Substitutions in a minibinder against ribosomal silencing factor RsfS

The starting design was a 77-residue helical minibinder that lay against ribosomal silencing factor RsfS from Bacillota. Every structure and binding effect described here was computed, and however plausible, none was measured.

Target sequence: MSSYDEAILAAKALSSKKGLDIQIIKIADVSVLADYMVIATGTSSTHVKALADEVEYKLDQAGISVSHIEGYRSNSWILLDYIDVIVNVFDDEARDFYDLERLWQDGESVDLTGIVD

Starting design: MTLEEFFKKLEEEVKGYLLPSVFGPKFKILIERAGKYTLEEVRKFYEELKRIAEFYISDEEKLKEIERIYEEFMKSQ

In silico complex, binder last:
């Protein structure tokens, strides 16, 4: 499964649990860290946890194991590292603080029309 | 300075200032595979690290120290 397909699968998982403001940024041409950054917002610490759990569950069912997870303590931000795909689930405040959209503003937004709601 | 020592020094300097998971796992991979990287790949990594450090770190002395580590490494090559 390509890193693009992994990013799309993660976004679909986030959408299935009503993740907000779901975004995929292609960063492969501007970063050595990963190919894709996947970003979503949860409305509460419980929702952030549920979103992250659903991503892990769906990717695991597809045979894709997470390499590393961070942020479980507060559930204001959870990062799932799939090596070439990095998934970040934030609450509103954490999303504004980390400002990944501005940090990666030179990346290419992936058009999710028809893929996620 | 070896590439392994360079990566370890950079990791120590940025500890607590960056998203740990963005760099933490990457530093482990970089250190384990240090002998496999060209200087051009190291330069590209450093430029990205510098950009991210400037985004999150306001302490100019810390940023200068990060640059000194890079310059020391490059001089030793």
């Amino acid at each position: 499964m390509s890193s693009y397909d992994e990013a799309i699968l993660a976004a679909k998982a986030l959408s299935s649990k009503k993740g907000l403001d779901i975004q995929i940024i292609k960063i492969a041409d501007v970063s050595v860290l990963a190919d894709y950054m996947v970003i979503a917002t949860g409305t509460s610490s419980t929702h952030v946890k549920a979103l992250a759990d659903e991503v892990e569950y769906k990717l695991d069912q597809a045979g894709i194991s997470v390499s590393h997870i961070e942020g479980y303590r507060s559930n204001s931000w959870i990062l799932l590292d799939y090596i070439d795909v990095i998934v970040n689930v934030f609450d509103d405040e954490a999303r504004d603080f980390y400002d990944l959209e501005r940090l990666w503003q030179d990346g290419e937004s992936v058009d999710l029309t028809g893929i996620v709601d | 300075m070896t590439l392994e020592e360079f990566f370890k020094k950079l990791e120590e300097e940025v500890k607590g200032y960056l998203l740990p998971s963005v760099f933490g796992p990457k530093f482990k991979i970089l250190i384990e595979r240090a002998g496999k990287y060209t200087l051009e790949e190291v330069r590209k990594f450093y430029e990205e690290l510098k950009r991210i450090a400037e985004f999150y770190i306001s302490d100019e002395e810390k940023l200068k120290e990060i640059e000194r580590i890079y310059e020391e490494f490059m001089k030793s090559q």

In the binder's loop before helix 2, Ser21 and Phe23 rested on target Trp77 and Leu33, respectively. From helix 2, Pro25 met target His68 and Lys26 paired with target Asp81. Helix 3 spanned two patches: Phe45 and Glu48 faced the target's Ser31–Leu33 loop, while Arg51, Ile52, Phe55 and Tyr56 covered its largely helical Tyr98–Trp104 stretch. Each variant was made from, and compared with, the best design so far, called the incumbent.

1. K26L with Y56K was predicted to impair binding. Binder Lys26 had formed a salt bridge with target Asp81 and hydrogen bonds to the target backbone at Leu33 and Ile83, none of which a leucine side chain can make. Binder Tyr56 had bonded to the backbone of target Tyr98 and leaned on Leu103. The variant could not be placed reliably, and either loss may have mattered.

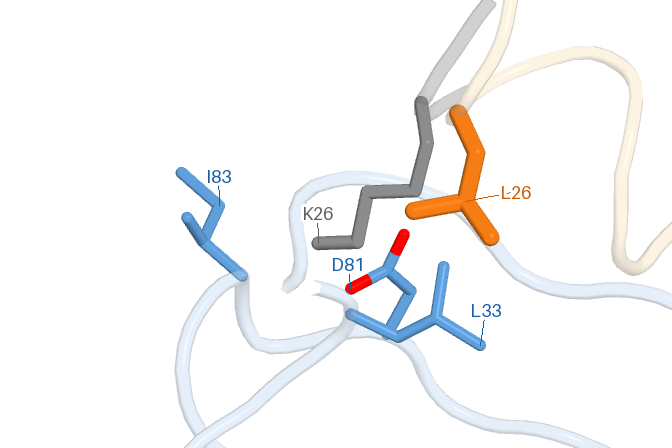
K26L overlaid on the earlier pose, with the old side chain gray, the new one orange, and target Leu33, Asp81 and Ile83 blue. Throughout, dashed lines are the polar contacts of just the one model drawn; the discussion ignores those that don't recur across predictions.

2. With V22I and K26V, computed binding went down. Binder Val22 had only grazed target Leu33 and Leu79, so removing the charge and hydrogen bonds of Lys26 seemed the likelier cause, although no dependable pose was available to show it. The starting design remained the incumbent.

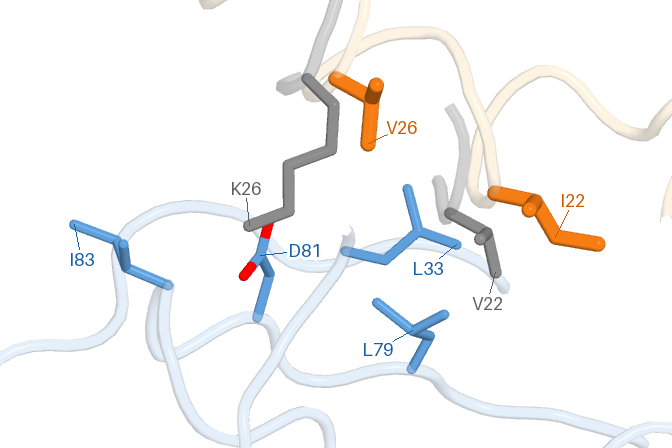
K26V and V22I overlaid on the earlier pose, near target Leu33, Leu79, Asp81 and Ile83.

3. P25G and K26R were predicted to improve binding. Glycine gave up the proline's contact with target His68 but made a backbone hydrogen bond to Asp81. Arginine kept the lysine's interactions and added packing against target Ile83, while binder Val22 reached target Leu103. A broad, positive guanidinium group plausibly suited this site of acids and backbone carbonyls, though neither substitution was isolated. Both were carried forward.

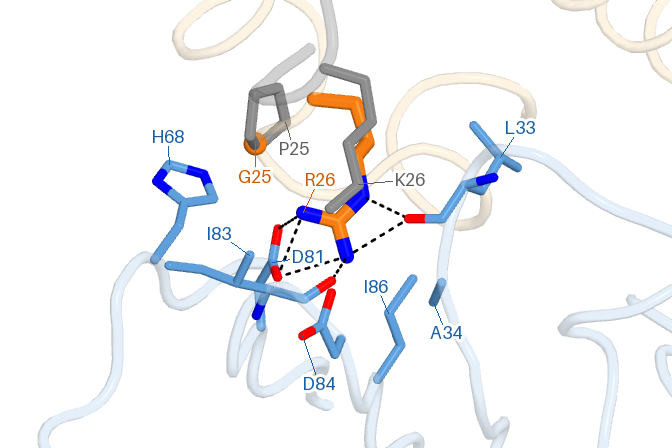
K26R and P25G among target Leu33, His68, Asp81, Ile83 and Asp84.

4. Computed binding went down sharply with G24D and Y56F, and the pose became uncertain. Binder Gly24 had lain near target Glu70 and Asp81, where an aspartate might be crowded and repelled. Phenylalanine lacked the hydroxyl through which binder Tyr56 had bonded to the backbone of target Tyr98.

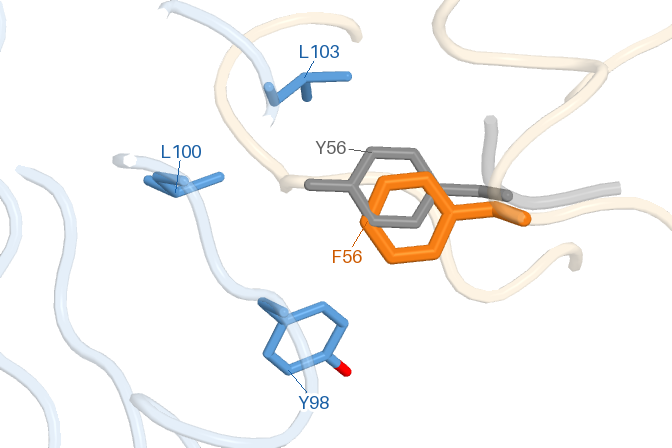
Y56F beside target Tyr98, Leu100 and Leu103.

5. Combining F27L with R51L sent computed binding up, giving a new incumbent. Binder position 27 had no steady target contact before or after, and Leu51 lost the arginine's hydrogen bond to the backbone of target Leu103. The binder loop also shed some packing, but Arg26 gained a salt bridge to target Asp35, a bond to the Val32 backbone and contact with Ala34. The benefit may therefore have been indirect.

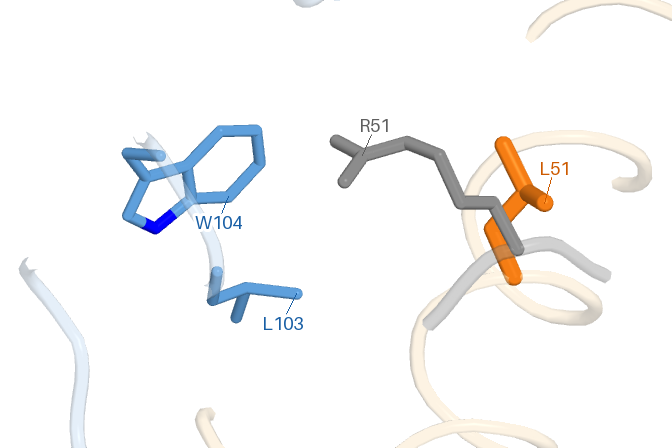
R51L beside target Leu103 and Trp104.

6. L19P, together with the reversion L51R, was predicted to improve binding, and both were kept. Binder Pro19 settled against target Trp77, which leucine had only brushed; proline rings often sit well on aromatic faces and can stiffen a loop. Binder Arg51 recovered its bond to the backbone of target Leu103, while Glu48 lost its bond to that of target Val32.

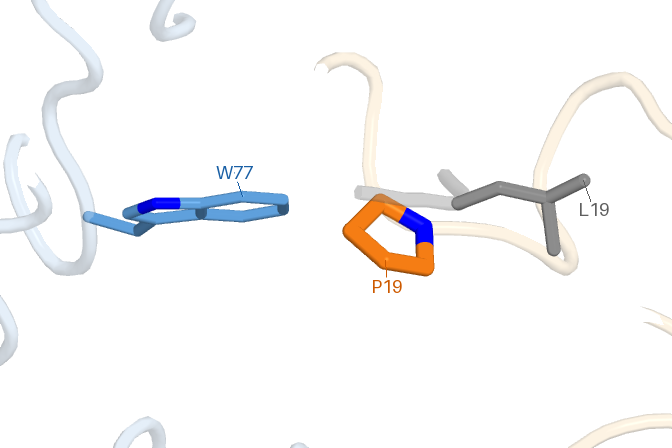
L19P beside target Trp77.

7. The variant carrying G25Y and I29W was predicted to bind less well. Binder Tyr25 kept the backbone bond to target Asp81 and reached His68, and Trp29 lay against target Ile83 as isoleucine had. However, binder Arg26, Lys44 and Phe45 lost contacts with target Val32, even as Glu48 regained its bond there. The bulky rings may have shifted the binder's seating.

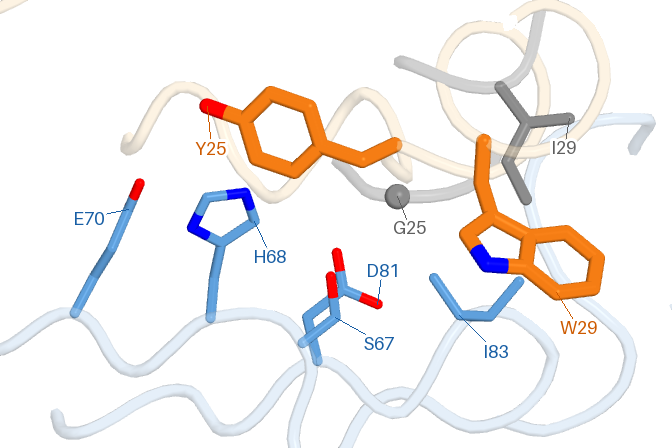
G25Y and I29W near target His68, Asp81 and Ile83.

8. R51K plus F55K was predicted to impair binding severely. Binder Lys51 did not reproduce the arginine's bond to the backbone of target Leu103, and Lys55 scarcely reached Arg102 and Leu103, which the phenyl ring had covered. Since an earlier variant had fared well without Arg51, replacing the ring with a positive charge beside target Arg102 was probably the greater cost.

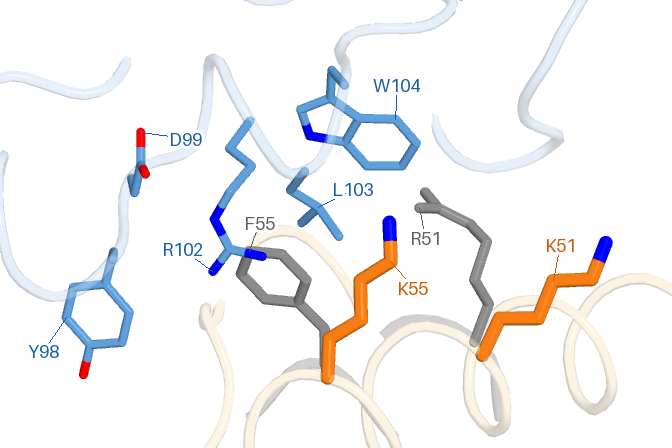
F55K and R51K near target Arg102, Leu103 and Trp104.

9. Under G25A and R51K, computed binding went down. Binder Ala25 retained the backbone bond to target Asp81 and touched Ile83, but Arg26 lost its own packing there, suggesting that even a methyl group could disturb its neighbour. Lys51 again lacked the bond to target Leu103, so the cause remained ambiguous.

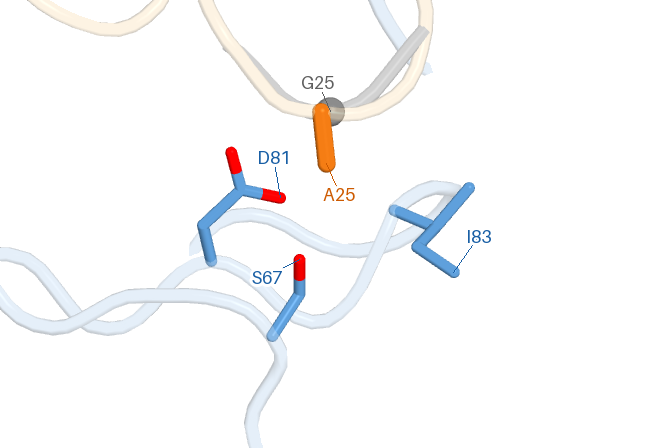
G25A near target Ser67, Asp81 and Ile83.

10. E48K and F55K brought a large fall in computed binding and left no trustworthy pose. Binder Glu48 had hydrogen-bonded to target Ser31 and lain against Leu33 and Trp104. Lysine reversed its charge and could not accept that bond, while F55K again removed the ring covering target Arg102 and Leu103. Helix 3 probably lost support at both patches.

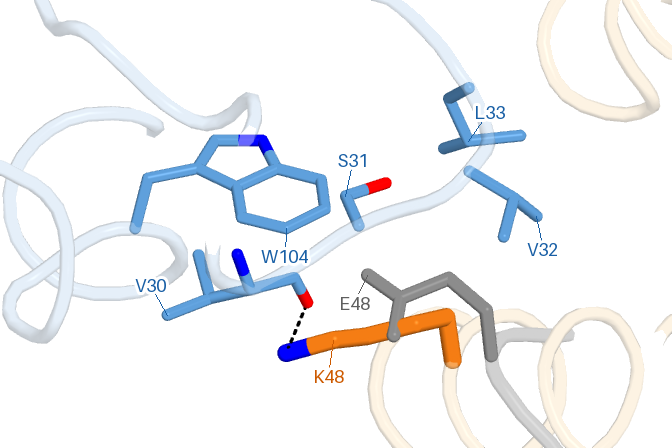
E48K near target Ser31, Val32, Leu33 and Trp104.

11. R26I with R51L was predicted to impair binding greatly, and no reliable placement emerged. Isoleucine could not replace the salt bridges from binder Arg26 to target Asp35 and Asp84, or its bond to the Val32 backbone. Because R51L had appeared in a favourable variant, suspicion fell mainly on position 26.

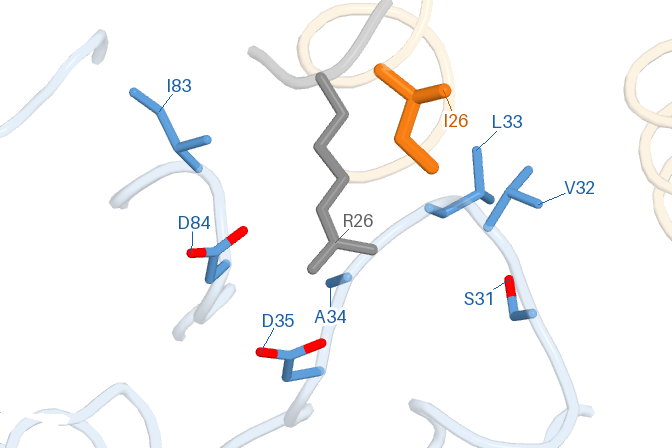
R26I overlaid on the earlier pose, near target Val32, Asp35 and Asp84.

12. Computed binding dropped steeply with F45M and F55L. Binder Met45 kept contact with target Val32 but not Leu33, and Leu55 lost target Arg102 and only skimmed Leu103. Binder Arg51 also lost its bond to the target backbone. Both replacements were hydrophobic, suggesting that the size and flatness of a ring mattered at one or both positions.

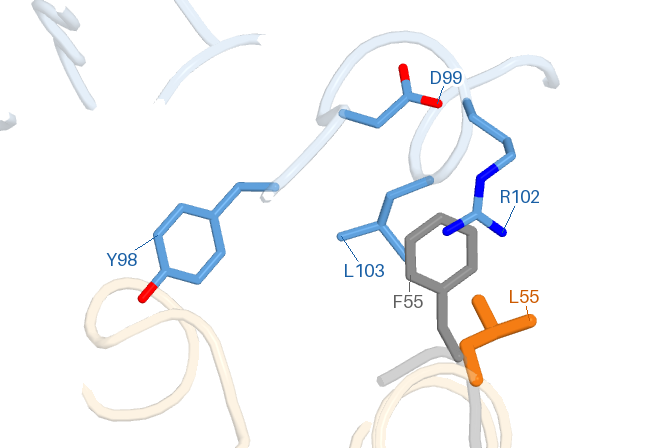
F55L near target Tyr98, Asp99, Arg102 and Leu103.

13. Pairing R26I with Y56P sent computed binding far down, with the pose unresolved. The salt bridges to target Asp35 and Asp84 were again impossible. Proline also removed the binder tyrosine that had engaged target Tyr98 and Leu103 and, having no amide hydrogen, may have distorted helix 3.

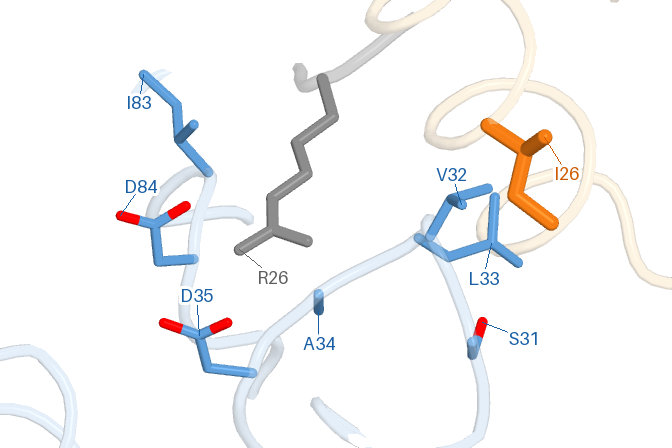
R26I overlaid on the earlier pose, beside target Leu33, Asp35, Ile83 and Asp84.

14. V14I and V22M were predicted to improve binding, and this variant became the incumbent. Binder Met22 lay against target Trp77, whereas valine had merely grazed Leu33; position 14 stayed out of steady contact. Binder Pro20 left Trp77, but Leu18 and Ser21 gained backbone hydrogen bonds to target Tyr72 and Glu70, respectively, and Pro19 met Tyr72. The loop had apparently found a closer fit on the target's strands.

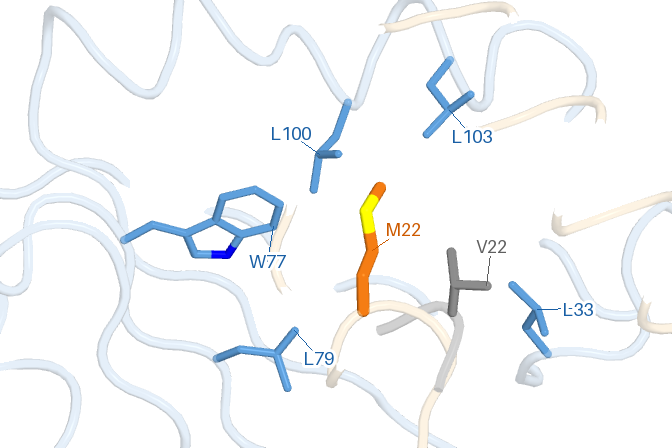
V22M among target Leu33, Trp77, Leu79, Leu100 and Leu103.

15. With P19W and S21K, computed binding went down. Binder Trp19 kept the proline's contact with target Trp77 but not Tyr72, and the Leu18 backbone bond to Tyr72 vanished. Binder Lys21 still touched target Glu70 but lost the serine's hydrogen bonds to His68 and Glu70. A complementary charge seemed a poor exchange for a small, well-placed hydroxyl.

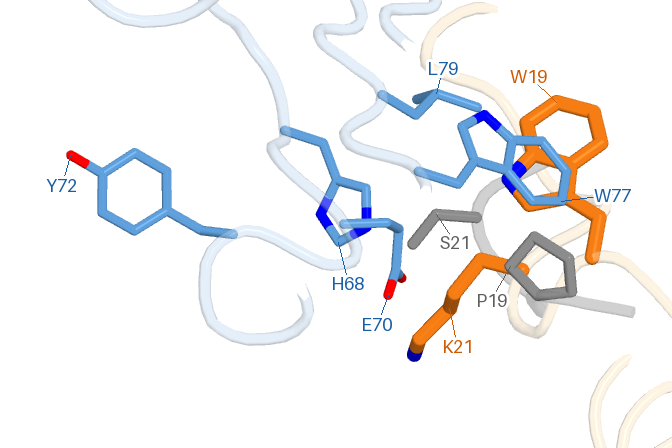
S21K and P19W near target His68, Glu70, Tyr72 and Trp77.

16. R26I and F55E together were predicted to impair binding strongly. Binder Glu55 formed a salt bridge with target Arg102 and still touched Leu103. Ile26, however, only brushed target Val32 and Leu33, and the arginine's polar network was gone. The new ion pair evidently could not offset losing that network and the phenyl ring.

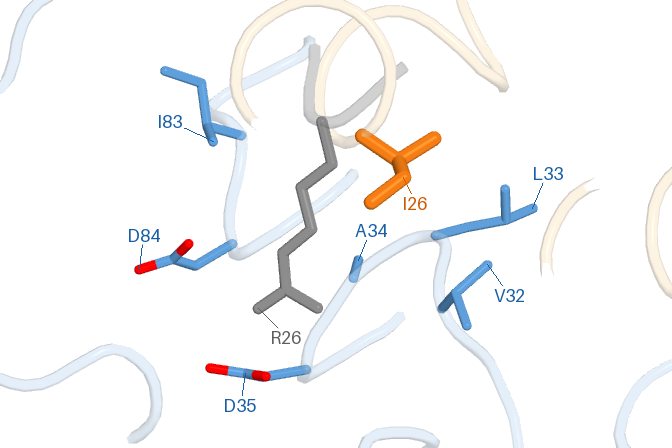
R26I near target Val32, Leu33, Asp35 and Asp84.

17. Computed binding went up with M22V and L49Y, and both entered the incumbent. Binder Val22 now reached target Trp77 as methionine had, so the longer side chain was unnecessary for that contact. Binder Pro19 gained contact with target Glu70, and Ser21 with Leu79. Position 49 made no steady target contact in either form, leaving its role unexplained.

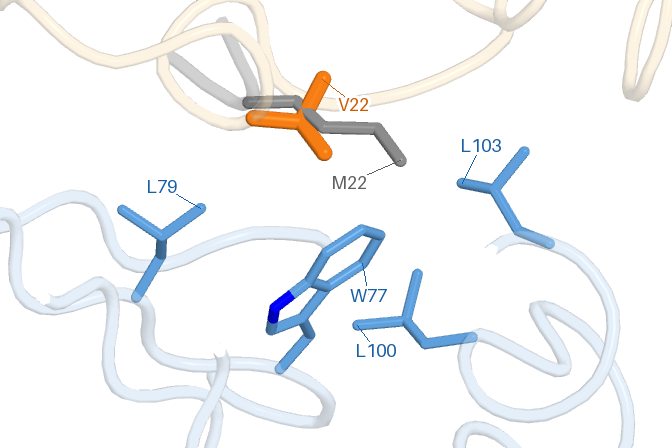
M22V near target Trp77, Leu79, Leu100 and Leu103.

18. G16Q with P19I was predicted to impair binding heavily. The backbone bond from binder Gly16 to target Arg73 disappeared, and Ile19 made only glancing contacts where proline had rested on target Glu70, Tyr72 and Trp77. Binder Ser21 also lost bonds to target His68 and Glu70. The unusual backbone preferences of glycine, proline or both had probably maintained the loop's shape.

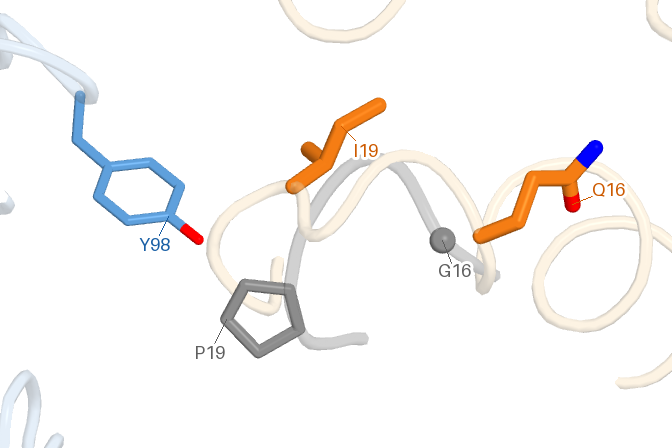
P19I and G16Q near target Tyr98, with the old binder overlaid on the new pose.

The best design was variant 17, predicted to bind far better than the start. It carried V14I, L19P, P25G, K26R, F27L and L49Y.

Final design: MTLEEFFKKLEEEIKGYLPPSVFGGRLKILIERAGKYTLEEVRKFYEEYKRIAEFYISDEEKLKEIERIYEEFMKSQ

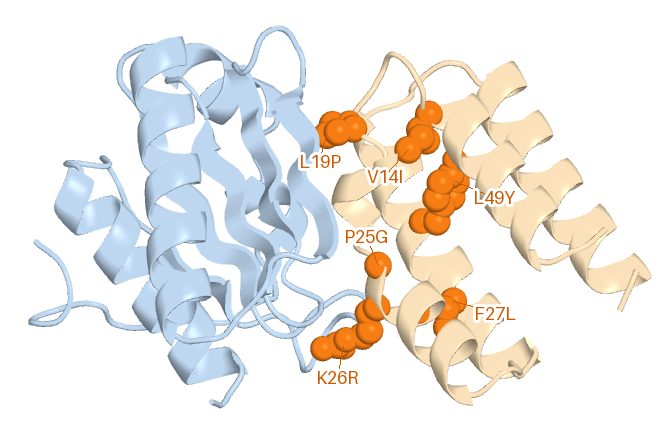
The final complex, with the target pale blue, the binder pale orange and side chains differing from the start as orange spheres.

Because substitutions came in pairs, the preferences at individual positions remained inferences. The predictions most consistently favoured a positive hydrogen-bond donor at binder position 26, with arginine reaching target Asp35, Asp84 and nearby backbone. Every variant with an aliphatic residue there lost computed binding. Beside it, they favoured glycine at 24 and 25 over an acid or added bulk.

Against the target strands bearing His68, Glu70, Tyr72 and Trp77, the predictions favoured a compact binder loop with Gly16, Pro19, a small hydroxyl at 21 and a hydrophobic residue at 22. On helix 3, they favoured Phe45 and Glu48 against the target's Ser31–Leu33 loop, and Ile52, Phe55 and Tyr56 around target Leu103, with the backbone-directed hydrogen bond of Arg51 a more dispensable addition. The changes to avoid were larger side chains at 16, 19 and 21, lysines along this face of helix 3, and the loss of its aromatic rings.